Side-chain changes in a minibinder against a glutathione transferase

The target is a glutathione transferase from Rhabditina.

Target sequence: MAEYKLQYFNMMGRAEPARLIFAYAGVQYKDERIEKSQWPEIKPTTPHGKLPVLHVDGKQLAQSRVIERYLGKVFGLAGENEWETAKMEELQACVEDFLIEIQPWFKEQDNAKKVEIFKQLIESTIIPFITAFENILVTNGTGYFVGDKISYADLAIFHIFWFMNSKILPGALRKYPKLHEFVEKISAIDSIKQWINSRPKTEA

Starting minibinder sequence: GKIKLKQEQVAEGVYIALFRIDDDGDIYHVVNFYHSDTDGIDEDDPVLTIIVNDDDVDEGIEIYKAYAKIFKENL

A model of the two together, with the target as the first chain:
């Protein structure tokens, strides 16, 4: 068994999909949460001056989507063939685009500007994203995003919609029955439920 | 202390509330969102909190109304 350590800030953020993949796989790792005051000292030790970083037997791997795919492959959660793996990577890229597009709302500190940004994002970004992913579940018809078995992409997508329904737009999935059902199904997996109940409580 | 100023349902099982917070003399407002399986909510368990870092109740009300409208129109 390789020795795993995941470095990130004390938040869900870009590291949470990897933590869910570890939890689902039942694989032990050190969940290292870097304090703001520690970051200047730690930053130059990282491959690219950014987090998250996964350590595997002391070797470093950066980039959250790369980490997710790596763990997915190692833990047998990366599909049955190259096409399925490619579709998982495609969906990861769509999630990354979404996260980049909503960053202005999270970063805005002026409450009047923040709510105006949110109003614009609802129409331009959030509703189209939810609708597109609902349609993927409808089209695939298996209760999973790719193929008929749970994958690392399902765990990453679960986090995004869990977060959206809990922290960005509470109640967002009410009109999207496949996504709602999907989030409930993944939440009910014992190892996932246990992690969500025991993990540090953070805003983002 | 916490004083509730406004509350309304914005969607089935989704509530928004405006509170005035007095945290040892630091006065500010929060806009909280709640899920409820019934018409009741647990005011100590919001699913989302937006801090209006100002003791101006009119700004709190404006932010509350803006979010309430967005949620009602889209949920």
């Amino acid at each position: 068994m390789a020795e795993y350590k995941l470095q990130y800030f004390n938040m869900m953020g870009r590291a949470e999909p990897a933590r869910l993949i570890f939890a689902y796989a039942g694989v032990q790792y050190k969940d290292e949460r870097i304090e703001k005051s520690q970051w200047p000292e730690i930053k130059p030790t990282t491959p690219h001056g950014k987090l998250p970083v996964l350590h595997v037997d002391g070797k470093q791997l950066a980039q959250s989507r790369v980490i997710e795919r790596y763990l997915g492959k190692v833990f047998g959660l990366a599909g049955e063939n190259e096409w399925e793996t490619a579709k998982m990577e495609e969906l990861q890229a769509c999630v990354e685009d979404f996260l980049i597009e909503i960053q202005p709302w999270f970063k805005e500190q002026d409450n009047a500007k923040k709510v105006e940004i949110f109003k614009q994002l609802i129409e331009s970004t959030i509703i189209p994203f939810i609708t597109a992913f609902e349609n993927i579940l409808v089209t695939n018809g298996t209760g999973y995003f790719v193929g008929d078995k749970i994958s690392y992409a399902d765990l990453a997508i679960f986090h995004i919609f869990w977060f959206m329904n809990s922290k960005i737009l509470p109640g967002a999935l009410r009109k999207y029955p496949k996504l709602h059902e999907f989030v409930e199904k993944i939440s009910a997996i014992d190892s996932i439920k246990q992690w969500i109940n025991s993990r540090p409580k953070t805003e983002a | 202390g916490k004083i509730k100023l406004k509350q309304e349902q914005v969607a089935e099982g989704v509530y928004i509330a405006l509170f005035r917070i007095d945290d040892d003399g630091d006065i500010y407002h929060v806009v909280n969102f709640y899920h409820s399986d019934t018409d009741g909510i647990d005011e100590d368990d919001p699913v989302l909190t937006i801090i209006v870092n100002d003791d101006d109740v009119d700004e709190g009300i404006e932010i509350y109304k803006a979010y309430a409208k967005i949620f009602k129109e889209n949920l």

All structures and binding outcomes here are computational estimates, and none has been measured.

The first step changes Glu59→Gln in the binder's helix, and the result is level in silico with the starting design, which remains the baseline. Glu59 only grazes the target's Asn111, and the neutral glutamine keeps no steady contact. The backbone of binder Ile51 picks up a hydrogen bond to Asn111, without any evident benefit.

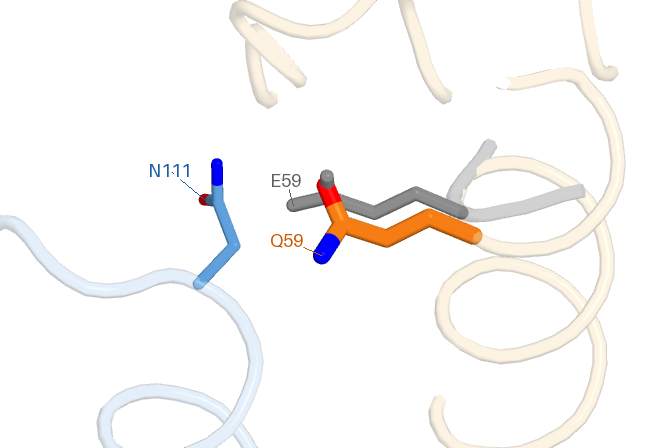
Glu59→Gln beside target Asn111, with the old side chain in gray, the new one in orange and the target in blue. The close-ups each come from a single predicted structure, whose polar contacts are dashed; the discussion ignores those that don't recur across predictions.

Next comes Ala11→Asp, in the binder's first strand, which underperforms the baseline badly in silico. Ala11 sits just within reach of the target's Arg174, so a salt bridge might seem plausible, yet the variant has no reliable predicted placement on the target. That faint original contact doesn't explain so large a loss. Alanine stays.

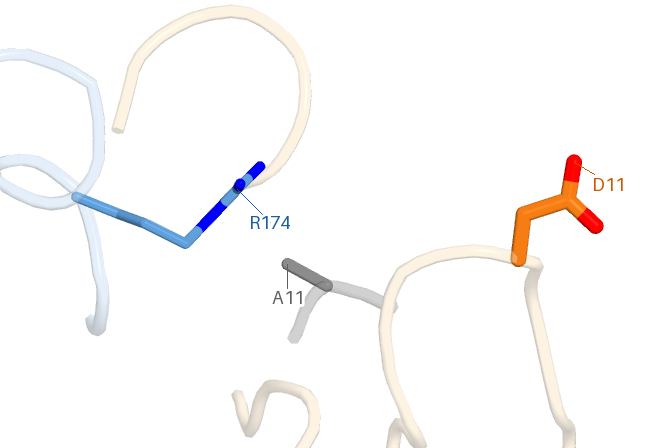
Ala11→Asp laid onto the baseline's pose, next to target Arg174.

Tyr67→Asp, in the binder's helix, also underperforms by a wide margin in silico. The tyrosine lies against the target's Val115 and Phe118, and with aspartate no convincing complex forms. A short, charged side chain probably cannot cover this hydrophobic surface, and it is costly to strip of water. The change is dropped.

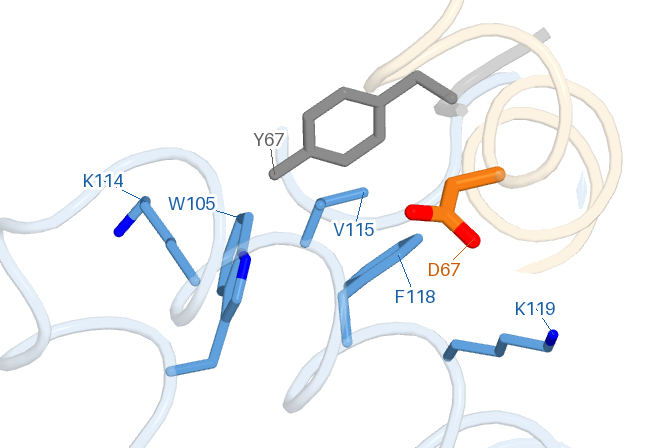
Tyr67→Asp superimposed on the baseline's pose, with target Trp105, Lys114, Val115, Phe118 and Lys119.

The fourth step pairs Glu12→Asp, in a binder loop, with Phe71→Lys, in the helix. In silico, the pair severely underperforms the baseline. Glu12 only brushes the target's Arg174, whereas Phe71 nestles against target Phe118, Leu169 and Pro170, and the variant cannot be positioned with confidence. A charge in that nonpolar cluster is the likelier culprit, though the two changes aren't separated.

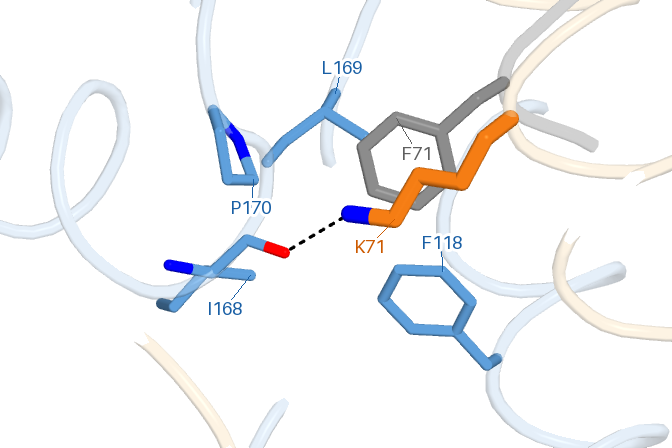
Phe71→Lys among target Phe118, Ile168, Leu169 and Pro170.

Combining His35→Val, in the binder's third strand, with Phe71→Val greatly underperforms in silico as well. In the baseline, His35 hydrogen-bonds to the backbone of target Gly171 and Phe71 spans the nonpolar cluster, but the double variant finds no dependable binding mode. Valine can neither make that bond nor reach as far as a phenyl ring, so either loss could be responsible. The starting design is still the baseline.

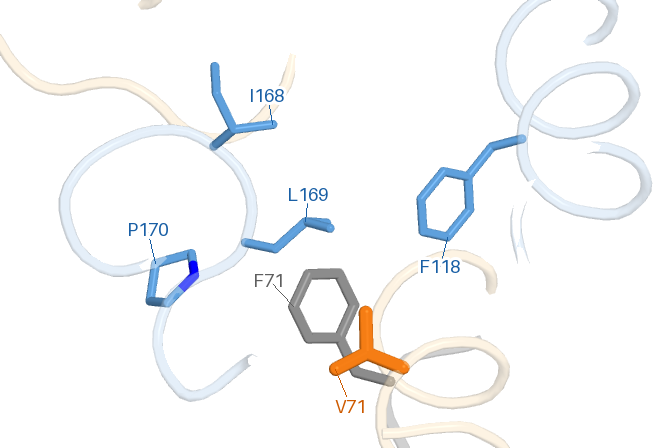
Phe71→Val with target Phe118, Ile168, Leu169 and Pro170.

The sixth step, Asp54→Thr in a binder loop, outperforms the baseline in silico. Asp54 has no lasting contact, and threonine only just meets the target's Asn111. More happens nearby, where binder Val52 now rests against Asn111, and both Glu59 and the backbone of Asn53 hydrogen-bond to it. Meanwhile, binder His35 loses its bond to target Gly171, and binder Ala66 leaves target Val115. Removing a charge from this acidic loop may help it settle around Asn111. Thr54 is carried forward in the new baseline.

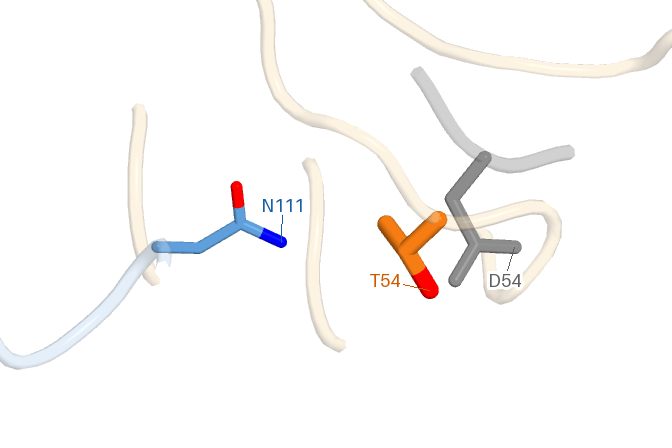
Asp54→Thr near target Asn111.

Ile51→Tyr, in the binder's fourth strand, comes together with Ile70→Met, in the helix, and the variant underperforms the new baseline in silico. Position 51 skims target Asn111 either way, and methionine touches the same target residues as isoleucine: Phe118, Lys119 and Ile122. Binder Ala11 even gains contact with target Arg174. The contacts don't account for the decline, and neither change is kept.

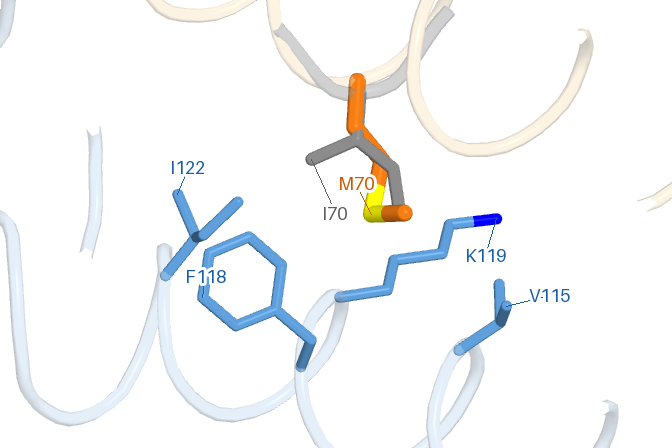
Ile70→Met facing target Val115, Phe118, Lys119 and Ile122.

With Ile70→Ala alone, the binder again underperforms in silico. Alanine still reaches the target's Phe118 but gives up Lys119 and Ile122. Farther away, binder Val47 loses its backbone hydrogen bond to target Lys167, and binder Leu48 comes off Lys167 and Pro170, although binder Ala66 regains target Val115. The smaller side chain may let the binder tilt, loosening its fourth strand from the target.

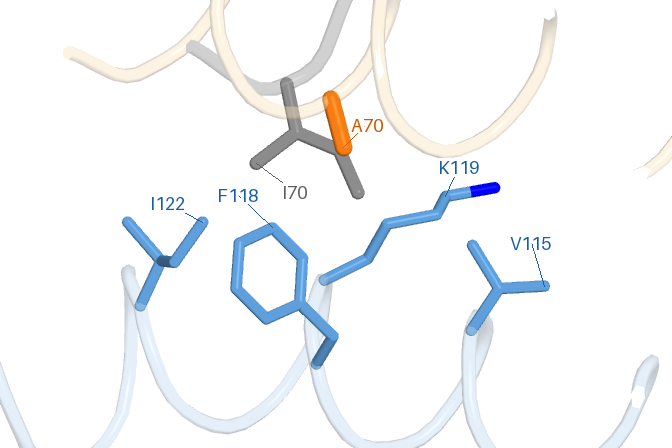
Ile70→Ala opposite target Val115, Phe118, Lys119 and Ile122.

The ninth step is Ile63→Gly, in the binder's helix, and it underperforms heavily in silico. In this baseline, Ile63 leans on the target's Asn111 and Val115, and glycine holds neither. Binder Ile70 also loses target Ile122, while binder Ala66 picks up Val115. The missing side chain probably leaves a gap, and glycine's flexibility may weaken the helix too.

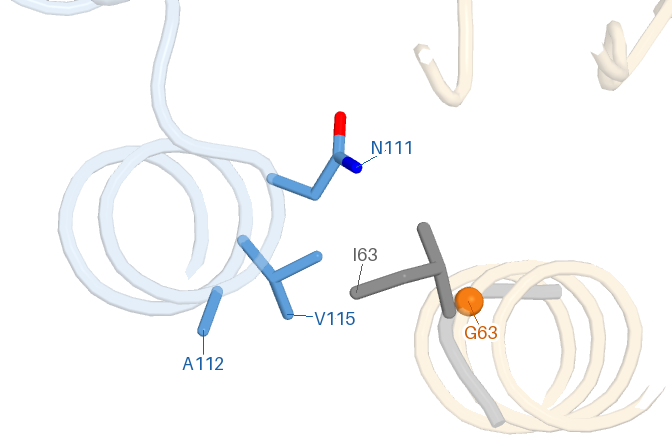
Ile63→Gly beside target Asn111, Ala112 and Val115.

Glu12→Gln and Leu75→Lys, the latter at the binder's C terminus, together underperform the baseline by a long way in silico. Position 12 loses a backbone hydrogen bond to target Arg174. Leu75 sits against target Leu169 and Gly171 and bonds through its backbone to Lys175, whereas lysine makes only a backbone bond to Arg174. Binder Phe33 and Leu48 also part from target Pro170, and binder Ile70 from target Ile122. Losing a hydrophobic anchor could explain this broad loosening, but neither change is tested alone.

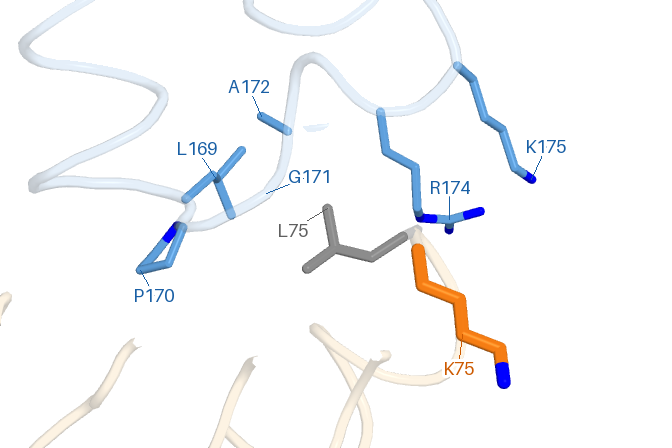
Leu75→Lys with target Leu169, Pro170, Gly171, Ala172, Arg174 and Lys175.

Val57→Thr, early in the binder's helix, roughly matches the baseline in silico. Neither residue has a stable contact with the target, and the two are similar in shape, which likely explains why the hydroxyl matters so little. The baseline keeps valine.

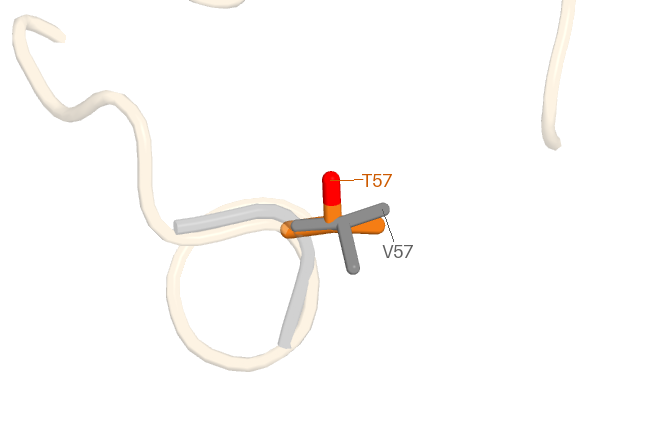
Val57→Thr, with no target residue close enough to be drawn.

The twelfth step, Ile70→Arg, underperforms drastically in silico. Where isoleucine fits against the target's Phe118, Lys119 and Ile122, arginine yields no trustworthy arrangement of the complex. Its long, positively charged side chain is presumably a poor match for a largely nonpolar patch bordered by a lysine.

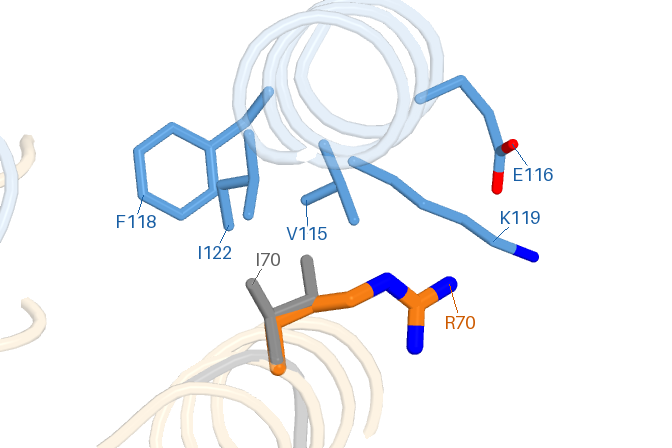
Ile70→Arg alongside target Val115, Glu116, Phe118, Lys119 and Ile122.

Ile70→Val removes a single carbon, and in silico it underperforms the baseline. Valine retains contact with target Phe118, Lys119 and Ile122, and binder Leu75 adds a backbone hydrogen bond to target Arg174, so the contacts offer no clear cause. Taken with the alanine and arginine results, this suggests that isoleucine's nonpolar bulk fills the site particularly well. Ile70 stays.

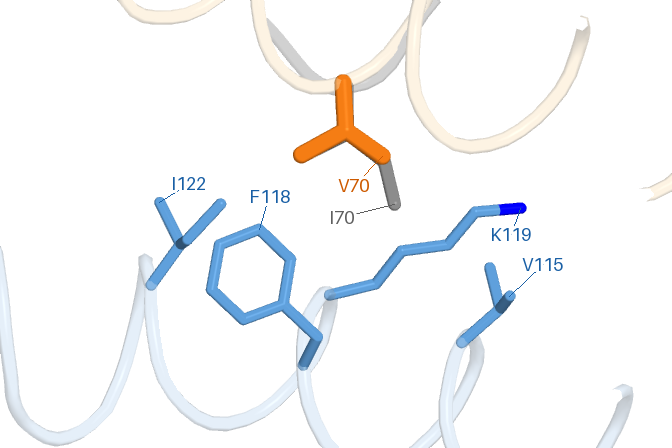
Ile70→Val next to target Val115, Phe118, Lys119 and Ile122.

When the change is Tyr67→Glu, the design underperforms sharply in silico. The ring that covers target Val115 and Phe118 is gone, and the binder's position becomes uncertain. Glutamate's extra length over aspartate brings no rescue, which suggests that the trouble is the negative charge, the missing ring, or both.

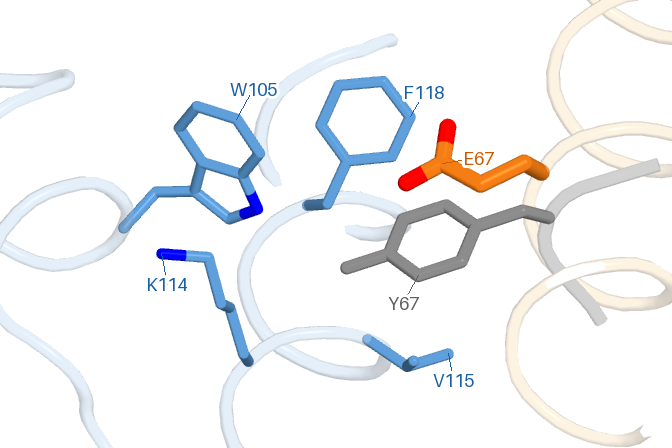
Tyr67→Glu with target Trp105, Lys114, Val115 and Phe118.

The fifteenth step joins Tyr15→Trp, in the binder's second strand, with Leu48→Ala, in the fourth. Together they outperform the baseline in silico. Position 15 has no persistent target contact with either ring. Leu48 touches target Lys167 and Pro170, and alanine keeps only Lys167. Elsewhere, binder Ala11 and the backbone of Leu75 engage target Arg174, and binder Ala66 takes over from Ile63 on target Val115. The binder may be seating itself a little differently, but neither change can be credited alone. Both join Thr54 in the baseline.

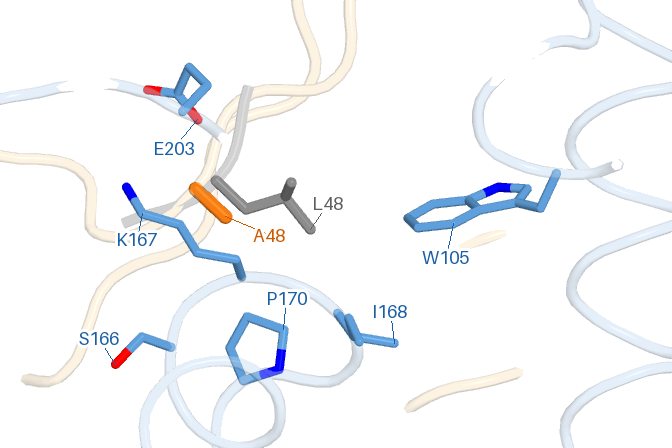
Leu48→Ala amid target Trp105, Ser166, Lys167, Ile168, Pro170 and Glu203.

His35→Phe, in the binder's third strand, outperforms that baseline in silico. At this point the histidine hydrogen-bonds to the backbone of target Asn165. Phenylalanine gives up that bond and lies against target Pro170 and Gly171. Aromatic rings sit well on proline and on the exposed backbone of glycine, so the gain plausibly comes from fuller nonpolar cover of this loop. The change is kept.

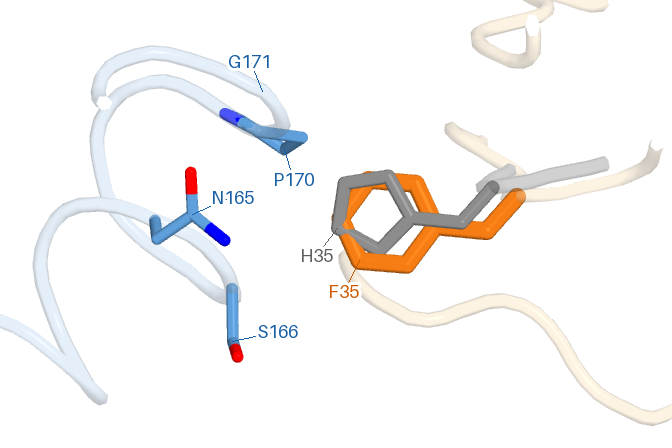
His35→Phe near target Asn165, Ser166, Pro170 and Gly171.

The best design overall carries Tyr15→Trp, His35→Phe, Leu48→Ala and Asp54→Thr. It far outperforms the starting design in silico, and its interface is predicted with confidence.

Final sequence: GKIKLKQEQVAEGVWIALFRIDDDGDIYHVVNFYFSDTDGIDEDDPVATIIVNTDDVDEGIEIYKAYAKIFKENL

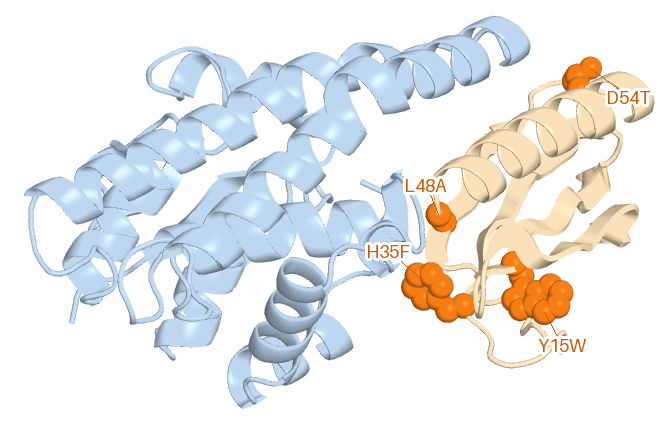
The whole final complex, with the target in pale blue, the binder in pale orange and the side chains that differ from the start as orange spheres.

For this target, the predictions favor a binder helix with large, mostly nonpolar side chains facing the target's Asn111, Val115, Phe118 and Ile122. That means keeping the bulk of Ile63, the ring of Tyr67 and isoleucine at position 70, where even valine falls short. They also favor hydrophobic cover for the target's loop from Leu169 to Gly171, supplied by binder Phe33, Phe35, Phe71 and Leu75, although only position 35 in that group is tested by a change on its own.

Around this core, the favored design hydrogen-bonds to target Asn111, Lys167, Arg174 and Lys175, mostly through its backbone. Threonine is preferred over aspartate at binder position 54, and Ala48 is favored as a pair with Trp15. The changes to avoid, as far as predicted binding goes, are acidic residues at binder position 67, aspartate at 11, glycine at 63, and arginine or a smaller side chain at 70. Lysine at 71 or 75 and valine at 35 or 71 also look risky, though that evidence comes only from paired changes.